The target is a PilZ domain-containing protein from Paracoccaceae.

Target sequence: MPQMPNEEETRVPLRKSCTLHYPGGILAAETFNISQKGVGIELPSGSQWLNPAAIQSVSIREIGVFDVSVRWKRGTRVGLSFRSQAPAQQTLDSYL

Starting nanobody, numbered sequentially like the target: EVQLVESGGGLVQAGGSLRLSCVASGIILRRYVMAWYRQPPGNERDWVATIYRDRINYADSVKGRFTVSRDNAKNTLYLQMNSLEPEDTATYYCWDALNFIWGQGTLVTVSS

The two are predicted to dock like this:
């Protein structure tokens, strides 16, 4: 696990539709887990061309929109850390 | 309930301009990722532009000719289309990326 053991590192399995927003477009994807600090994303097959560092934000269905930075990539999975705050954070808290 | 209503489409000659509007209810546009898409006749919907707060991204095919803006007081998203070409003929949709909600679309026809 490349992630540091920081506070609020409670991970909840979560499968929600989401969209990744980058300078060249929008890519539909799904979450596989989420925490106070970030989200794990399962990229669709055939999307390995996407440089995860280009991802600017993610919209997670029923939760909200977060500005993000890539934390790690492994195959078709990407870990993103959140940079944005409420109101999406308040909704996220209800899922944790 | 979230609703998106596009308007402003019509017939225009090549080289002309149009401004499309997308009026939203049930959401505050500034807080959401909003997008413009277009669907040329007989084709799939293509991404045109995305706006989130002050960040705007454009498809290469429209960059420099199309401009997205937002009027927060009217909760309205705009697409200013300049230097229109026949290849811009399509039904244009605004889209809410969080709720996966589309408007009904507005048809733009660019004649040569």
């Amino acid at each position: 696990m490349p992630q540091m053991p920081n506070e609020e590192e409670t991970r909840v399995p979560l499968r929600k539709s989401c969209t990744l927003h980058y300078p060249g477009g929008i890519l539909a994807a799904e979450t596989f887990n989420i925490s106070q600090k970030g989200v794990g994303i399962e990229l669709p097959s055939g999307s390995q061309w996407l440089n995860p560092a280009a991802i600017q934000s993610v919209s997670i269905r029923e939760i909200g929109v977060f500005d993000v930075s890539v934390r790690w990539k492994r195959g078709t999975r990407v870990g993103l850390s959140f940079r944005s705050q409420a109101p999406a954070q308040q909704t996220l808290d209800s899922y944790l | 309930e979230v609703q998106l209503v596009e308007s402003g489409g019509g017939l225009v000659q090549a080289g002309g301009s149009l401004r499309l509007s997308c009026v939203a209810s049930g959401i505050i546009l500034r807080r959401y990722v909003m997008a413009w898409y277009r669907q040329p006749p007989g084709n799939e919907r293509d991404w045109v532009a995305t706006i989130y707060r002050d960040r705007i991204n454009y498809a290469d095919s429209v960059k420099g000719r199309f401009t997205v803006s937002r009027d927060n007081a009217k909760n309205t998203l705009y697409l200013q289309m300049n230097s229109l070409e026949p290849e811009d003929t399509a039904t244009y949709y605004c889209w809410d990326a969080l709720n996966f909600i589309w408007g009904q679309g507005t048809l733009v026809t660019v004649s040569s």

The structures and binding effects that follow may be plausible, but all are computed and none is measured.

## Trial 1: Y58I

What is the verdict on Y58I, in the binder's CDR2? It is predicted to be beneficial, and the variant becomes the parent sequence.

Y58 only grazes the target's P23, and isoleucine makes no lasting contact, so the benefit is probably indirect. In CDR3, the A97 backbone gains a hydrogen bond to target T19, and L98 now packs against target I60. The binder's R55 also no longer lies near the like charge of target R83.

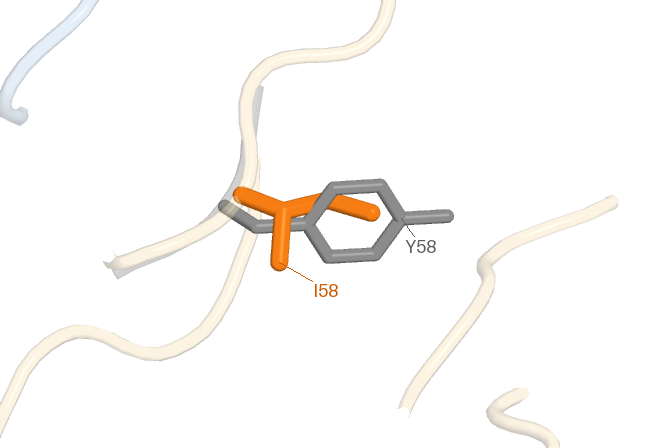
Y58I, with no target residue near enough to draw; close-ups show old side chains in gray, new ones in orange and target residues in blue. Dashes in these pictures mark polar contacts in a single prediction; the text goes by what most predictions agree on, which may be fewer bonds.

## Trial 2: F100L

How does binding shift, if at all, with F100L in CDR3? The prediction shifts sharply downward.

F100 rests against the target's S17, T19 and R61, whereas the leucine variant cannot be placed reliably. Leucine is also hydrophobic, which suggests that this patch needs the breadth of a flat aromatic ring.

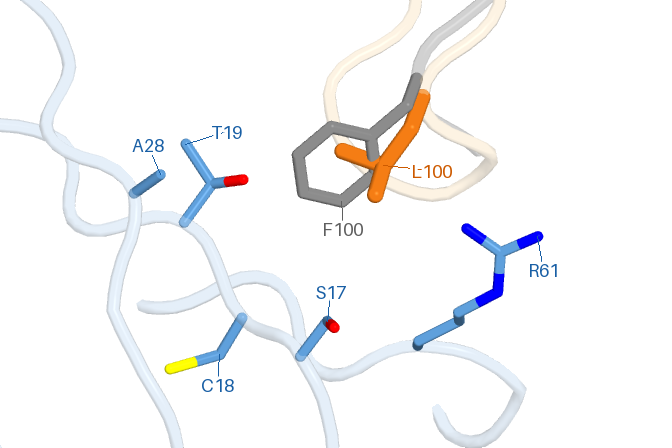
F100L beside target S17, C18, T19 and R61.

## Trial 3: R53I and L98F

Does pairing R53I in CDR2 with L98F in CDR3 reduce binding? Yes, a large reduction is predicted.

In the parent sequence, R53 brushes the target's S84, while L98 sits against S59, I60 and G64. The variant has no dependable pose. Phenylalanine may be too bulky for leucine's place, but the lost arginine could also be responsible.

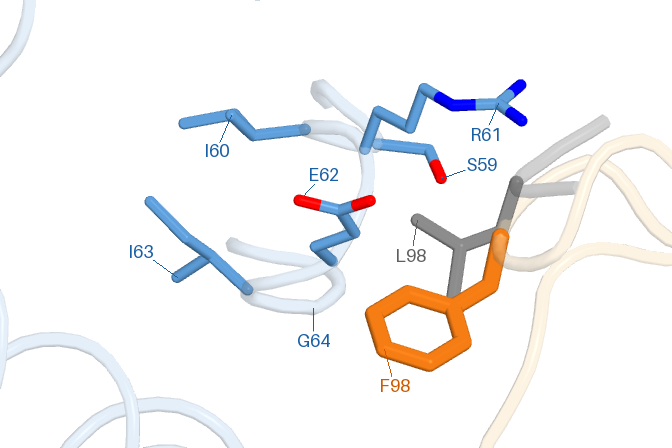
L98F beside the target stretch from S59 to G64.

## Trial 4: N99L

Is N99L, in CDR3, likely to strengthen binding? No, it is expected to weaken it greatly.

N99 has only a glancing contact with the target's R61, yet with leucine no convincing complex emerges. So slight a contact does not explain the loss. Asparagine often supports tight turns, and here it may shape the loop that presents the binder's L98 and F100.

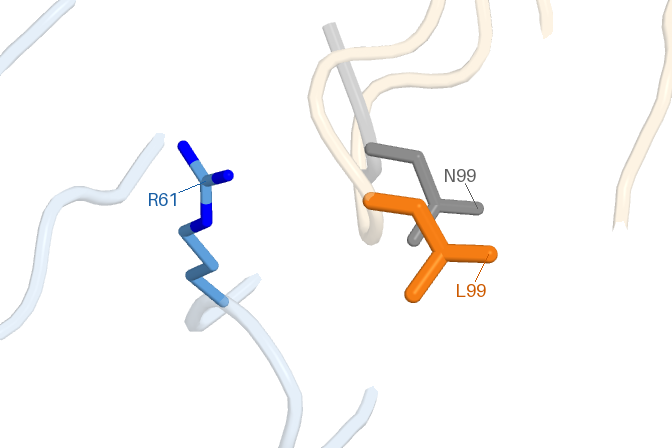
N99L near target R61.

## Trial 5: V33I and R53V

Are V33I in CDR1 and R53V in CDR2 likely to harm binding together? Yes, the predicted harm is severe.

V33 nestles against the target's H21 and V65, and R53 skims S84. With both replaced, the binder's position becomes uncertain. Isoleucine's extra carbon might crowd the interface, though its effect cannot be separated from the removal of R53.

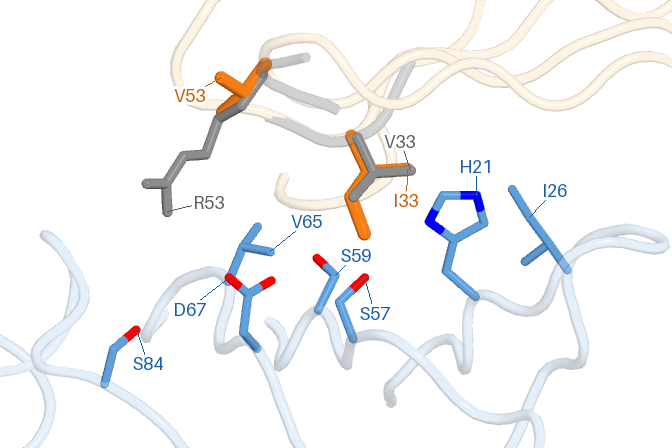
V33I and R53V, with target residues including H21, V65 and S84.

## Trial 6: L98Y and F100L

True or false: a variant with L98Y and F100L, both in CDR3, would outbind the parent sequence. False, it is predicted to fall far short.

The original side chains cover the target's S59, I60 and G64 and its S17, T19 and R61, respectively. Their replacements yield no trustworthy pose. F100L has this effect alone, so we learn little about tyrosine at 98, except that it offers no rescue.

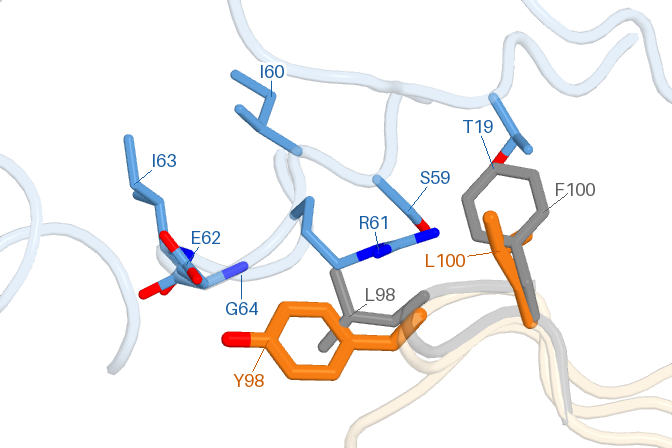
L98Y and F100L laid onto the parent's pose, near target T19 and S59 through G64.

## Trial 7: Y52Q and R53L

What is the verdict on Y52Q with R53L, neighbors in CDR2? The pair is predicted to be highly detrimental.

Y52 leans on the target's V65 and R53 lies at the edge of S84, but the variant finds no clear placement. Glutamine probably covers a valine less well than an aromatic ring does. R53 is again replaced by a hydrophobic residue, which makes its loss a recurring suspect, although never an isolated one.

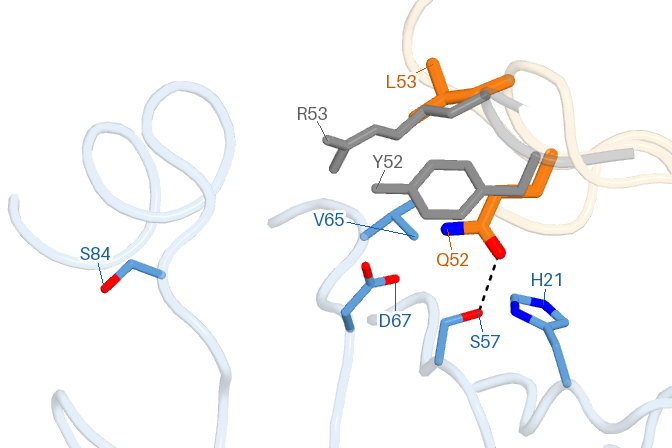
Y52Q and R53L, with target residues including V65, D67 and S84.

## Trial 8: R31K and L98Y

Which way does binding move with R31K in CDR1 and L98Y in CDR3? It moves steeply downward in the prediction.

R31 packs against the target's P87, and L98 against S59, I60 and G64. No reliable arrangement is found after the edits. Since lysine preserves the positive charge, the bulky tyrosine is the more tempting explanation, but either edit could matter.

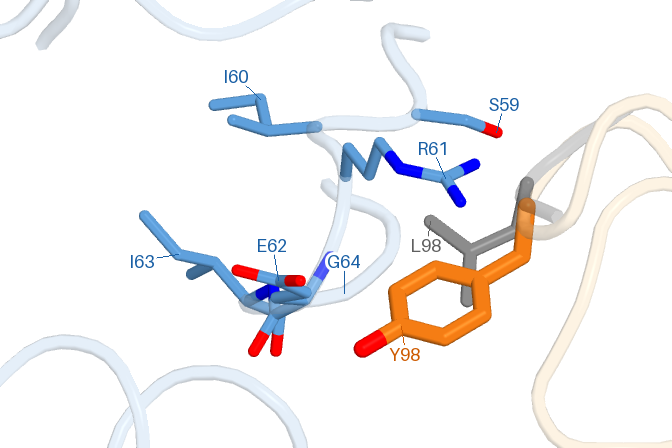
L98Y alongside target S59 through G64.

## Trial 9: Y52K and L98V

Do Y52K in CDR2 and L98V in CDR3 together reduce binding? Yes, computed binding drops heavily.

The variant cannot be positioned with confidence. Lysine brings a charge to where Y52 meets the target's nonpolar V65, and valine may be too short to reach S59, I60 and G64 as leucine does. Both larger and smaller residues at 98 have now fared badly, always alongside another edit.

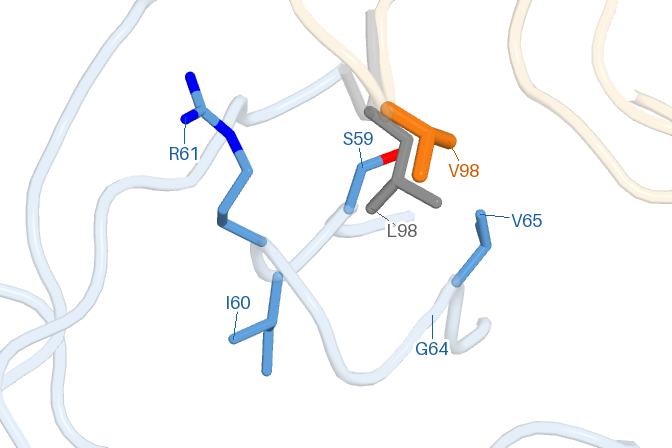
L98V laid onto the parent's pose, near target S59, I60, G64 and V65.

## Trial 10: L29I

Is L29I, in CDR1, likely to strengthen binding? No, the prediction is that it weakens it.

Neither side chain stays in contact with the target, but CDR3 changes its grip. W95 picks up target T19, while the A97 backbone loses its hydrogen bond to that residue and L98 leaves target S59 and I60. Moving the side-chain branch at 29 may disturb the packing that supports the loops.

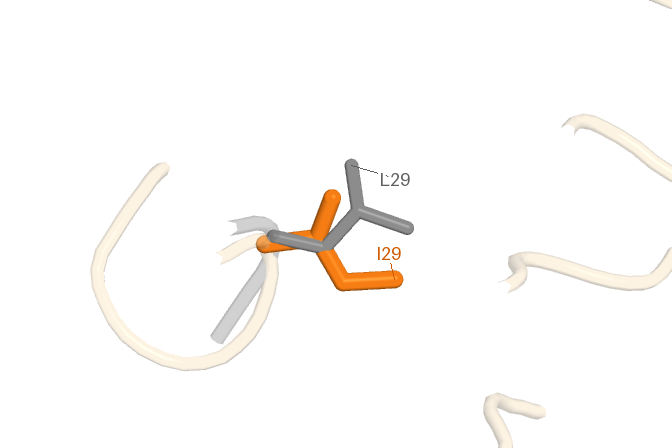
L29I, with no target residue close enough to appear.

## Trial 11: R55H

Is R55H, in CDR2, likely to be harmful? Yes, it is predicted to be very harmful to binding.

R55 packs against the target's Q56, hydrogen-bonds to Q56 and S57, and forms a salt bridge with D67. The histidine variant has no credible pose. A shorter, mostly neutral side chain may be unable to replace these interactions, though this does not establish that only arginine can serve.

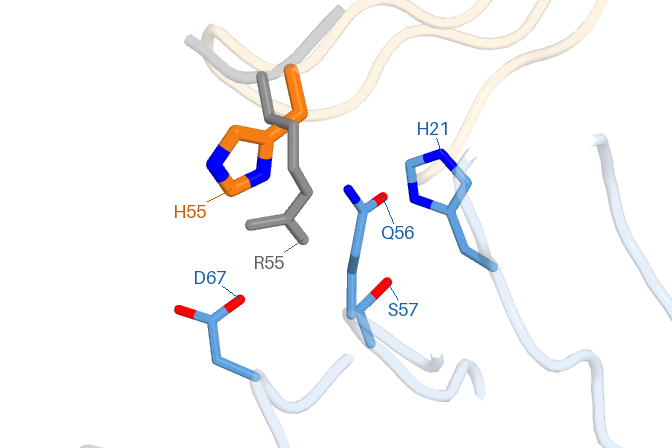
R55H near target H21, Q56, S57 and D67.

## Trial 12: T50S and R55N

True or false: T50S with R55N, both in CDR2, would outperform the parent sequence. True, better binding is predicted, and both edits are carried forward.

T50 scarcely reaches the target's I26, whereas S50 packs against H21 and hydrogen-bonds to it. The binder's N57 gains a hydrogen bond to H21 too, while its V33 loses touch with target V65. N55 still packs against target Q56 but gives up arginine's hydrogen bonds and salt bridge. The new bonds around H21 may outweigh those losses, though neither edit is tested alone.

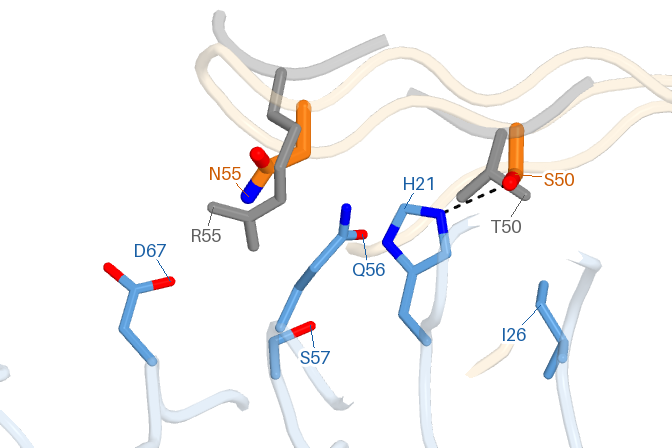
R55N and T50S, with target H21, I26, Q56, S57 and D67.

## Trial 13: N55R and W95Y

What is the verdict on N55R in CDR2 with W95Y in CDR3? The combination is computed to be beneficial, and it becomes the parent sequence.

Arginine at 55 keeps the packing against target Q56 and regains the salt bridge to D67, while the binder's R53 loses the bridge it has by now formed there. Y95 gives up tryptophan's packing on target I26 and only brushes T19, and F100 extends its coverage to target C18. The smaller ring at 95 may let CDR3 settle more closely, but the returning arginine could equally deserve credit.

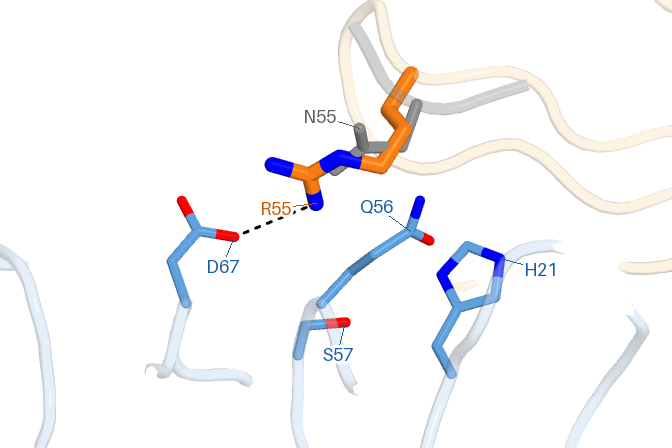
N55R beside target H21, Q56, S57 and D67.

## Trial 14: F100P

What happens to binding with F100P in CDR3? It shifts downward in the model.

Proline retains the contact with target R61 but leaves S17, C18 and T19 uncovered. As with leucine, the likely problem is the missing aromatic surface. The contacts do not explain why this loss is milder, and the parent sequence has changed in between.

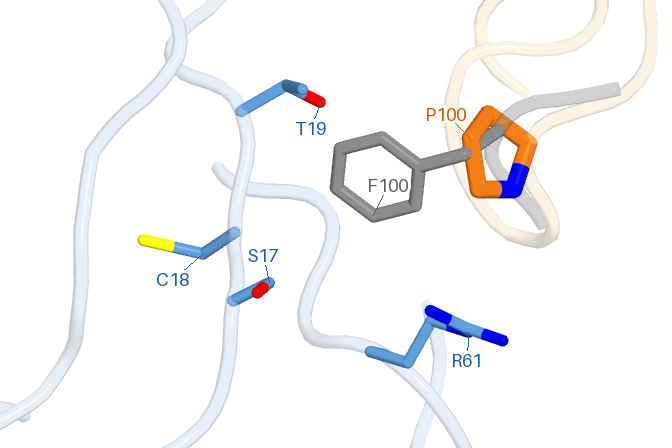
F100P next to target S17, C18, T19 and R61.

## Trial 15: V33N and S50F

Does combining V33N in CDR1 with S50F in CDR2 reduce binding? Yes, by a wide predicted margin.

Both original residues pack against the target's H21, and S50 also hydrogen-bonds to it. The variant lacks a convincing pose. Phenylalanine cannot make that bond and may overfill the space, while asparagine turns a nonpolar contact polar. Either change could unseat the binder.

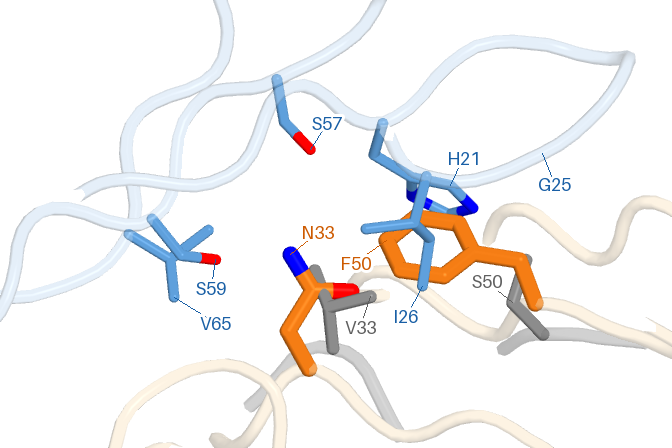
V33N and S50F laid onto the parent's pose, with target residues including H21, I26 and V65.

## Trial 16: Y32N and R55Y

Are Y32N in CDR1 and R55Y in CDR2 likely to strengthen binding together? Yes, a gain is predicted, and both join the parent sequence.

Position 32 just grazes the target's V65 before and after. Y55 keeps the packing against target Q56, and the salt bridge with D67 passes back to the binder's R53. L98 also gains contact with target V65. It appears that 55 can be neutral when R53 pairs with D67, though the gain cannot be assigned to either edit, and why histidine fared so badly in an earlier parent remains unclear.

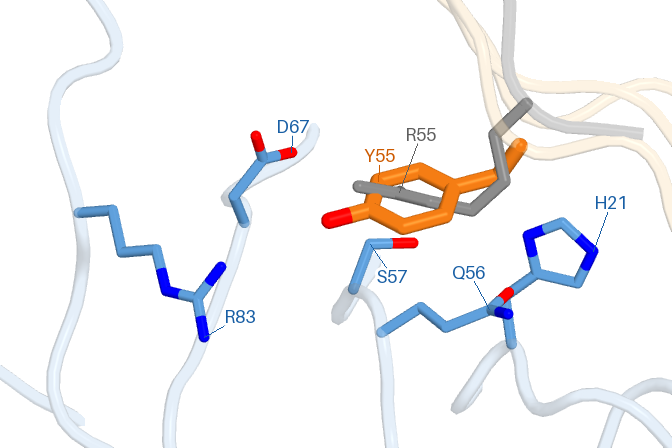
R55Y with target residues including Q56, S57, D67 and R83.

## Trial 17: I51S and N57Y

Are I51S and N57Y, both in CDR2, likely to harm binding? No, predicted binding is about the same, and the parent sequence stays.

Either residue at 51 makes only faint contact with the target's H21. N57 hydrogen-bonds to target H21, Q56 and the backbone of Y22, and packs against P23. Tyrosine loses those bonds but lies against H21, Y22 and P23, so broader packing may roughly make up for them.

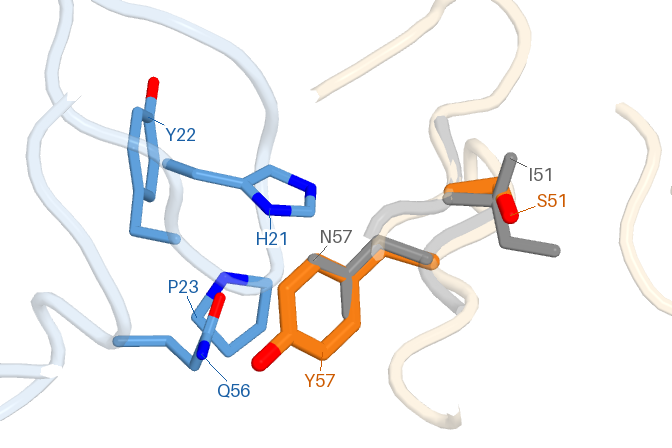
N57Y and I51S near target H21, Y22, P23 and Q56.

## What the target wants

The best design comes from trial 16 and carries Y32N, T50S, R55Y, Y58I and W95Y. Its modelled interface is confident, and it is predicted to bind far better than the starting nanobody.

Final sequence: EVQLVESGGGLVQAGGSLRLSCVASGIILRRNVMAWYRQPPGNERDWVASIYRDYINIADSVKGRFTVSRDNAKNTLYLQMNSLEPEDTATYYCYDALNFIWGQGTLVTVSS

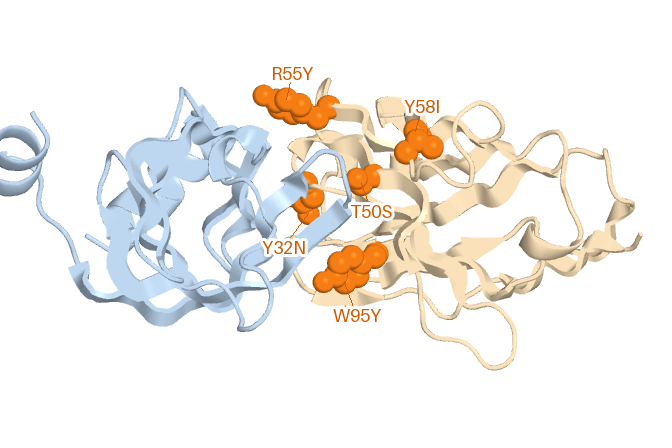
The final complex, with the target in pale blue, the binder in pale orange and side chains that differ from the start as orange spheres.

In CDR3, the predictions favor phenylalanine at 100 over the target's S17, C18, T19 and R61, and leucine at 98 against S59, I60, G64 and V65. Asparagine suits position 99, and the A97 backbone hydrogen-bonds to target T19.

Around the target's H21, they favor valine at binder position 33, a small hydrogen-bonding serine at 50, and asparagine at 57, where tyrosine does about as well when paired with I51S. Framework residue W47 covers the nearby target G24 and G25.

The target's D67 has an arginine partner in the best-faring designs, at binder position 53 or 55. In the final design R53 fills that role and Y55 packs against target Q56, while Y52 covers target S57 and V65 and hydrogen-bonds to D67 and Q85.

The clearest edits to avoid are F100L, F100P, N99L, R55H and L29I, each predicted to weaken binding on its own. Resizing L98, replacing V33 or Y52, making 53 hydrophobic and putting a large ring at 50 also look risky, though that evidence comes only from paired edits.